The target is acylphosphatase from Magnoliopsida.

Target sequence: MFPSTSAAAPRLALTPRSVAAARRAMASGTTTPPPPSPPNPKAVRVVVKGRVQGVFFRDWTVETARALGLAGWVRNRRDGTVEALLSGEPSKVDEMVSRRLPVGPPAAAVTAVLPSPADPVDPAEGFSRKPTA

Starting nanobody, numbered sequentially along the chain: EVQLVESGGGLVQPGGSLTLSCAASGFTYDLYLNAWYRQAPGKKRELVAARLSSGSTQYMDSVKGRFTISRDNAKNSVYLQMNSLRAEDTAVYYCARQDIPANPGIPLSYSWGQGTLVTVSS

In silico complex, binder last:
Amino acid sequence: MFPSTSAAAPRLALTPRSVAAARRAMASGTTTPPPPSPPNPKAVRVVVKGRVQGVFFRDWTVETARALGLAGWVRNRRDGTVEALLSGEPSKVDEMVSRRLPVGPPAAAVTAVLPSPADPVDPAEGFSRKPTA
Amino acid sequence: EVQLVESGGGLVQPGGSLTLSCAASGFTYDLYLNAWYRQAPGKKRELVAARLSSGSTQYMDSVKGRFTISRDNAKNSVYLQMNSLRAEDTAVYYCARQDIPANPGIPLSYSWGQGTLVTVSS
Repeated sequence: MFPSTSAAAPRLALTPRSVAAARRAMASGTTTPPPPSPPNPKAVRVVVKGRVQGVFFRDWTVETARALGLAGWVRNRRDGTVEALLSGEPSKVDEMVSRRLPVGPPAAAVTAVLPSPADPVDPAEGFSRKPTA
Repeated sequence: EVQLVESGGGLVQPGGSLTLSCAASGFTYDLYLNAWYRQAPGKKRELVAARLSSGSTQYMDSVKGRFTISRDNAKNSVYLQMNSLRAEDTAVYYCARQDIPANPGIPLSYSWGQGTLVTVSS
């Protein structure tokens, strides 16, 4: 029995959110509004507090976000927190924030997940680690 | 739930080597984390090495270059190769596995082995 192999593929089906629309509008030297997009992606910036550094949290976040089809990034902060940008389908962003990040990898002890609104990013950028800030 | 069975612990002299094994049984997801933890008496359990199914690894600083986590997919087993062992490596070693389902609503799950003792005596 192979679990969820087809569902786990890290596939970003979303078109770049604003880049293509901005290029089309500027290419003619006049402004043509882009057609309405069906889904609006959601993005949040989160700060994760607790015992969250030195417990494999960043790599766990990368792979968990990729499995949910999210774009963005994760990094350690010098204050001992983990910061992430999560962008994609609203239900998948909500899953990451509400059900996955509060649990984390084994040995993590998350005490808070603090989201704030952010601008969506181009899904083609994928999900990656950033240097410590 | 995945069941984990550890083996390979024992008594070894400083500078020696051991290979710990962790055999998993039960349903498996494509995305999962395998880890080795250790706990010496009176100390907190600490992460020794971790490996994601994608191949990414992390080691605690004091074991880098001496310990290697690896996986045999055909045997559904994870290993910890421990070389150049020191007295401070003495601990009960636990393997752990977290399954990370892609489907929303399926909770993350953890499995822990019962532990295997490694004693490094001078």

All structures and outcomes described here are computational predictions, with no experimental test behind them.

## Mutant 1: I100T/Y110F

I100T/Y110F underperforms the starting design in silico. In the binder's CDR3, Ile100 originally rests against target Thr64, and Tyr110 against target Val103, Pro105 and Pro106. The replacements shrink one hydrophobic side chain and remove a hydroxyl from the other. The mutant cannot be placed reliably, so the cause is unresolved.

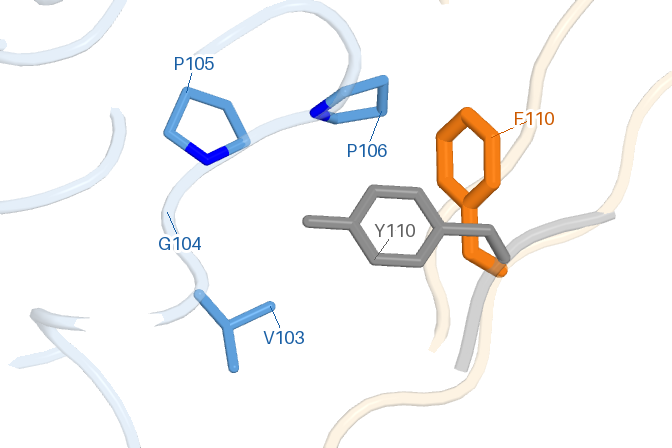
Y110F overlaid on the earlier pose near target Val103, Pro105 and Pro106, with the old side chain gray, the new one orange and target residues blue. Throughout, dashed lines are the polar contacts of just the one model drawn; some don't hold up in repeat predictions, and the text doesn't count them.

## Mutant 2: L31Y

With L31Y, predicted binding is greatly reduced relative to the start. Leu31 in CDR1 lies against Glu63 on a target helix. The model gives no dependable arrangement with tyrosine there, and the contacts do not explain the loss.

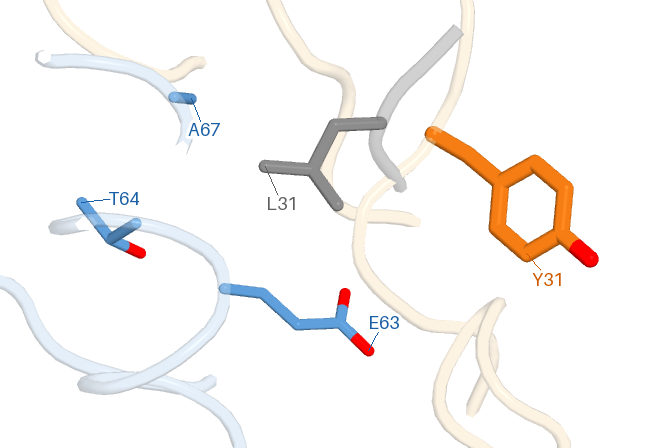
L31Y beside target Glu63, Thr64 and Ala67.

## Mutant 3: Q98W

Q98W is far inferior to the start by the score. Gln98 in CDR3 contacts target Trp60 and Pro106 and forms hydrogen bonds to Trp60 and the Gly104 backbone. The mutant's placement is uncertain, but a bulky indole probably cannot reproduce these polar interactions.

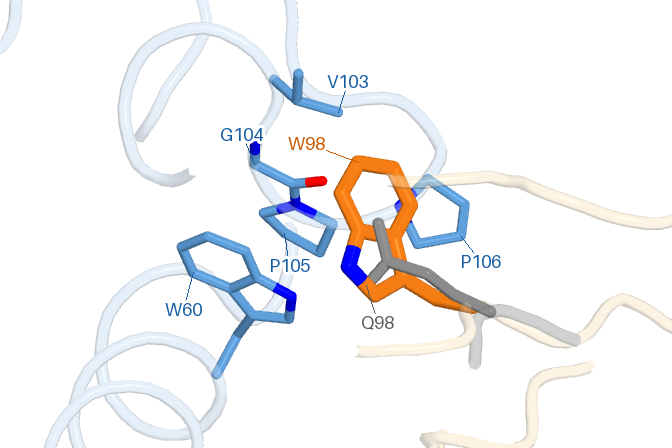
Q98W overlaid on the earlier pose, with target Trp60, Gly104 and Pro106.

## Mutant 4: T28R/L33F/L108Y

T28R/L33F/L108Y is expected to be a much weaker binder than the start. Binder Thr28 has no persistent contact, whereas Leu33 meets target Phe56 and Pro106, and Leu108 meets target Arg100 and Val103. Aromatic rings may crowd the leucine sites, although no reliable complex supports this or singles out one replacement.

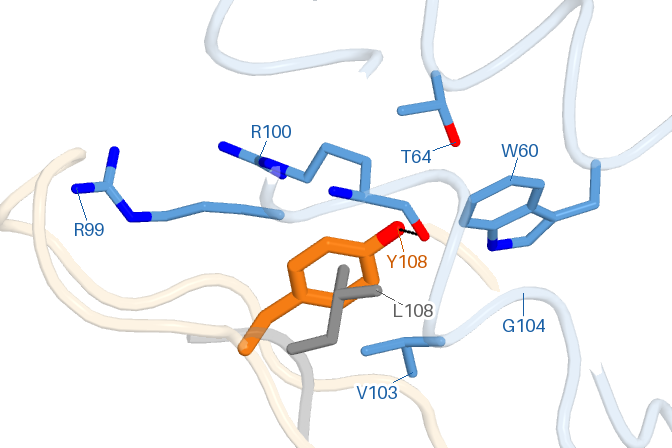
L108Y near target Trp60, Arg100 and Val103.

## Mutant 5: D30N/L31V/P104N

D30N/L31V/P104N is less likely to bind, by the model, and the start remains the best design so far. Binder Asp30 lacks a stable contact, Leu31 touches target Glu63, and Pro104 sits against target Lys92 and Glu95. Losing proline could loosen CDR3, but the new geometry is uncertain and the three effects cannot be separated.

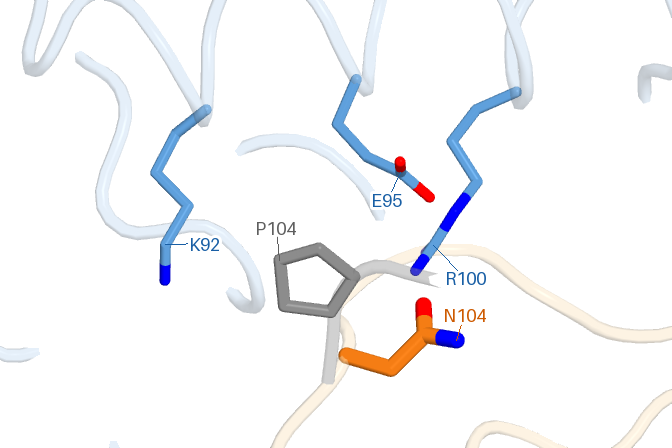
P104N overlaid on the earlier pose, with target Lys92, Glu95 and Arg100.

## Mutant 6: S54R/N103D/S109K

S54R/N103D/S109K outperforms the start in silico, and all three replacements are carried forward. In CDR2, the hydrogen bond from Ser54 to target Glu63 gives way to packing and a salt bridge from Arg54. Binder Asp103 keeps the backbone hydrogen bond to target Arg100, and position 109 still has no lasting contact. Binder Gly105 also gains a backbone hydrogen bond to target Glu95. Either new interaction may help, but no single replacement can be credited.

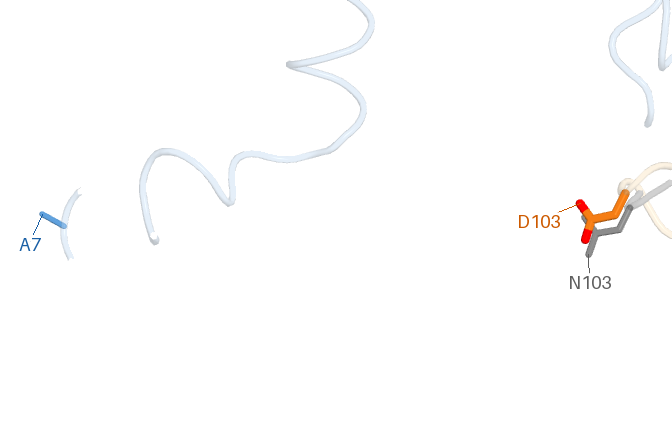
N103D with target Ala7.

## Mutant 7: Q98I

Q98I sharply reduces predicted binding relative to mutant 6. Isoleucine has no side-chain group able to replace the glutamine's hydrogen bonds to target Trp60 and Gly104. No trustworthy complex emerges, but similar losses with tryptophan and isoleucine suggest that this position needs the polar amide.

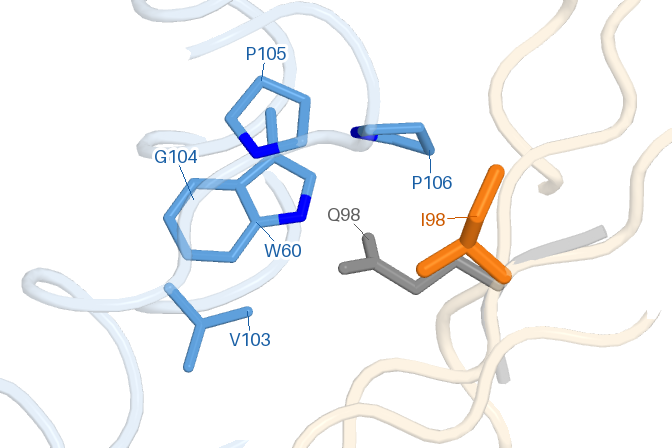
Q98I overlaid on the earlier pose, with target Trp60, Gly104 and Pro106.

## Mutant 8: L31Y

L31Y, now made on mutant 6, is superior by the score and is retained. Leucine reaches only target Glu63, while tyrosine extends along the helix to Ala67. Binder Leu52 gains contact with target Trp60, and binder Ser53 forms backbone and side-chain hydrogen bonds to Glu63, although Arg54 loses its salt bridge.

Broader coverage of the helix plausibly accounts for the gain. The same replacement is strongly unfavorable in mutant 2, so its effect appears to depend on one or more of the replacements in S54R/N103D/S109K.

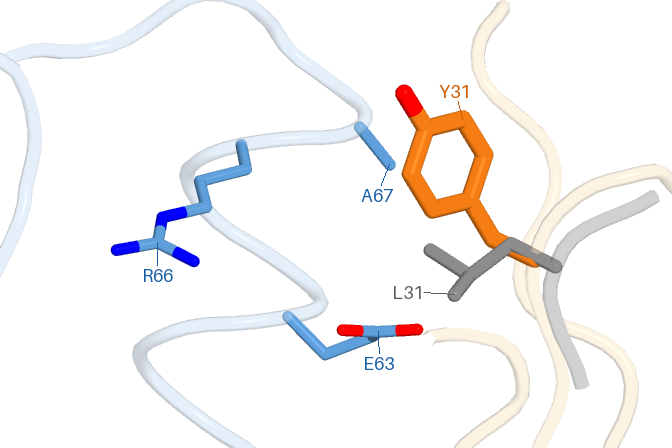
L31Y beside target Glu63, Arg66 and Ala67.

## Mutant 9: S56Y

S56Y is expected to be a weaker binder than mutant 8. Ser56 in CDR2 forms a hydrogen bond to target Asp59, whereas tyrosine only grazes target Phe56. The salt bridge from binder Arg54 to target Glu63 returns but does not offset the loss. The short serine seems better suited to placing a hydroxyl beside Asp59.

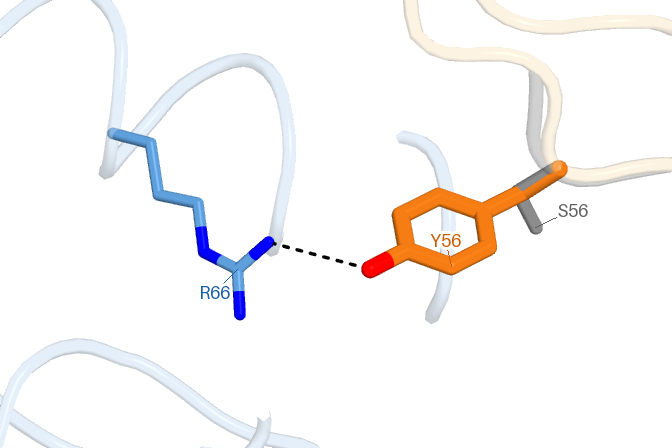
S56Y with target Arg66, the earlier binder overlaid on the new pose.

## Mutant 10: L52K/P101W/P104K

L52K/P101W/P104K underperforms mutant 8 by a wide margin in silico. Binder Leu52 nestles among target Phe56, Asp59, Trp60 and Glu63. In CDR3, the Pro101 backbone forms a hydrogen bond to target Arg100, and Pro104 lies against target Ser91, Lys92 and Glu95. A charge in the partly aromatic site and the removal of two loop-stiffening prolines could each be costly, though the mutant's binding mode is undetermined.

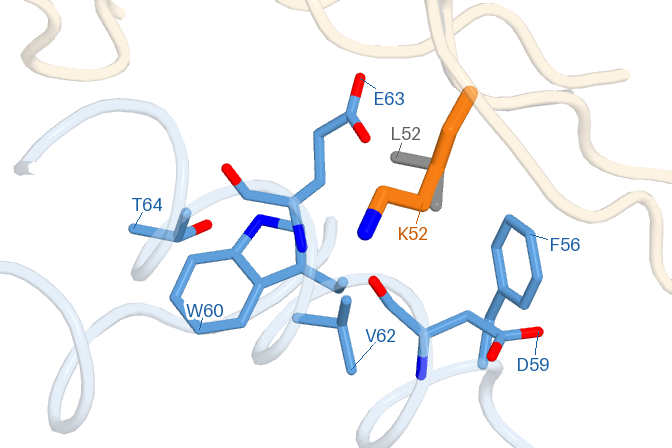
L52K overlaid on the earlier pose, with target Phe56, Asp59, Trp60 and Glu63.

## Mutant 11: R54E/Q98I

By the model, R54E/Q98I is much less likely to bind than mutant 8. Binder Arg54 contacts target Glu63, including through a backbone hydrogen bond, and sits near the like charge of target Arg66. Glutamate might suit Arg66 but repel Glu63, and no reliable structure settles the balance. Q98I removes the hydrogen bond to target Trp60 and, given mutant 7, could explain the decline alone.

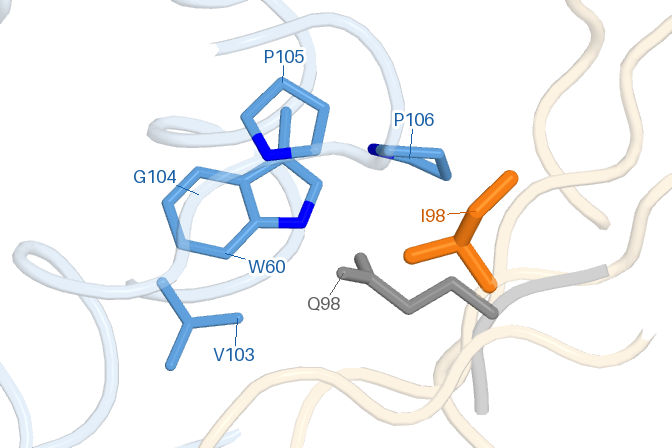
Q98I overlaid on the earlier pose near target Trp60 and Val103 through Pro106.

## Mutant 12: R51I/Q58Y

With R51I/Q58Y, predicted binding is improved over mutant 8, making this the best design so far. Binder position 51 only brushes target Phe56 with either side chain. Gln58 contacts target Phe56, while Tyr58 covers both Val55 and Phe56, and framework Leu47 gains contact with target Ala107. An aromatic ring plausibly suits this hydrophobic target loop, although a contribution from R51I cannot be excluded.

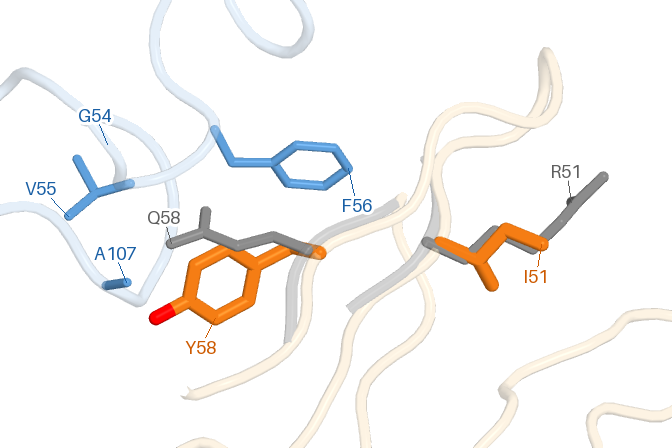
R51I/Q58Y with target Val55, Phe56 and Ala107, the earlier binder overlaid on the new pose.

## Mutant 13: P104Y

By the score, P104Y is far inferior to mutant 12. Binder Pro104 fits against the helical target residues Ser91, Lys92 and Glu95, and the tyrosine mutant has no well-defined placement. Together with the asparagine and lysine in mutants 5 and 10, this single replacement suggests a need for proline's compact shape or backbone constraint.

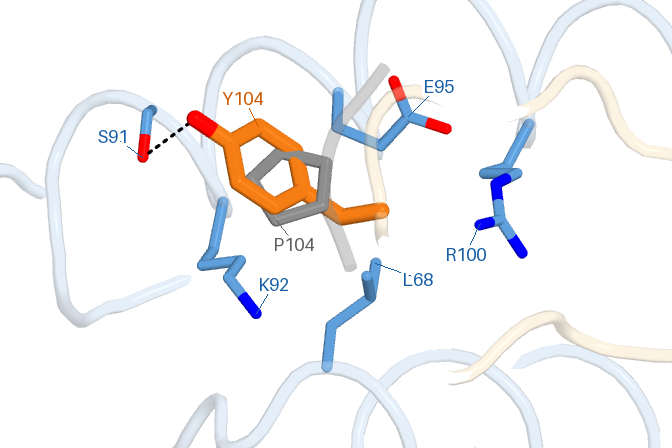
P104Y near target Ser91, Lys92 and Glu95.

## Mutant 14: R54S/Y110D

R54S/Y110D reduces predicted binding relative to mutant 12. Binder Ser54 keeps only marginal contact with target Glu63, losing the arginine's packing and backbone hydrogen bond. Binder Tyr110 by now rests on target Phe2 and Pro3, whereas Asp110 meets target Pro106 in a different binding orientation. The loss may reflect thinner contact with the helix, a charge against a nonpolar surface, or both.

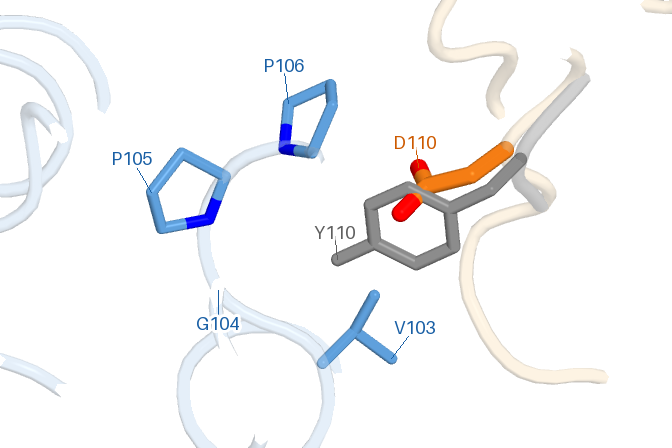
Y110D with target Val103 through Pro106, the earlier binder overlaid on the new pose.

## Mutant 15: Y110L

Y110L leaves predicted binding essentially unchanged from mutant 12 and is not carried forward. The binder shifts, and position 110 trades target Phe2 and Pro3 for Pro106. Binder Gln98 gains a hydrogen bond to the target Gly104 backbone, and Leu108 reaches target Trp60. Meanwhile, binder Pro104 leaves target Ser91, and Ile106 loses its backbone hydrogen bond to target Arg100. These gains and losses appear to cancel.

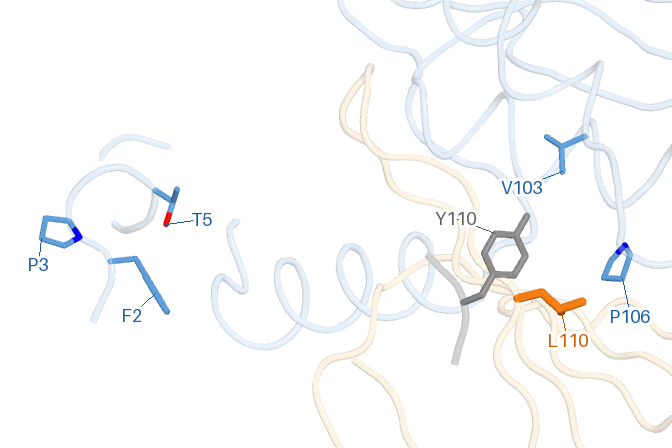
Y110L near target Phe2, Pro3 and Pro106.

## Overall design and target preferences

Mutant 12 is the best design overall. It carries L31Y/R51I/S54R/Q58Y/N103D/S109K, has a confidently modelled interface and is expected to be a much stronger binder than the start.

Final sequence: EVQLVESGGGLVQPGGSLTLSCAASGFTYDYYLNAWYRQAPGKKRELVAAILSRGSTYYMDSVKGRFTISRDNAKNSVYLQMNSLRAEDTAVYYCARQDIPADPGIPLKYSWGQGTLVTVSS

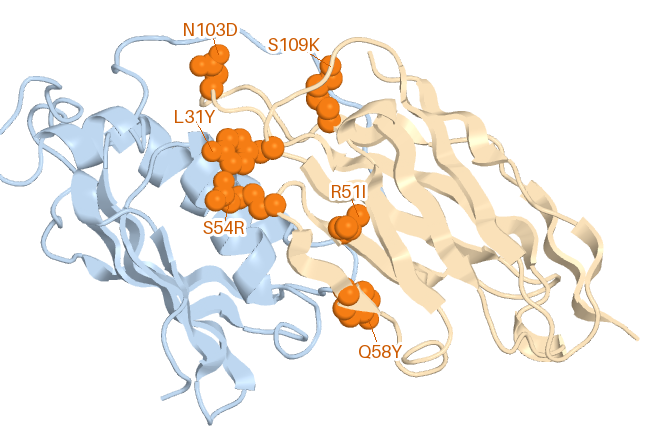
The final complex, with the target pale blue, the binder pale orange and side chains that differ from the start as orange spheres.

The predictions favor nonpolar coverage of the target's Val55 and Phe56 loop, supplied by binder Leu33, Ala50, Leu52 and Tyr58. Along the adjoining helix, they favor small hydroxyl side chains, with binder Ser56 bonding to target Asp59 and Ser53 to target Glu63. Binder Arg54 and Tyr31 extend this surface, although the tyrosine helps only once S54R/N103D/S109K is present.

In CDR3, the model prefers glutamine at 98 for its hydrogen bond to target Trp60, and proline at 104, within a loop whose backbone bonds to target Lys92, Glu95 and Arg100. Binder Ile100 and Leu108 add hydrophobic contact, and position 110 accepts tyrosine or leucine.

The predictions argue against hydrophobic replacements at binder position 98, a bulky ring at 56 and loss of Pro104. Charges at 52 or 110 and aromatics at 33 or 108 also look unfavorable, though that evidence comes only from combined replacements.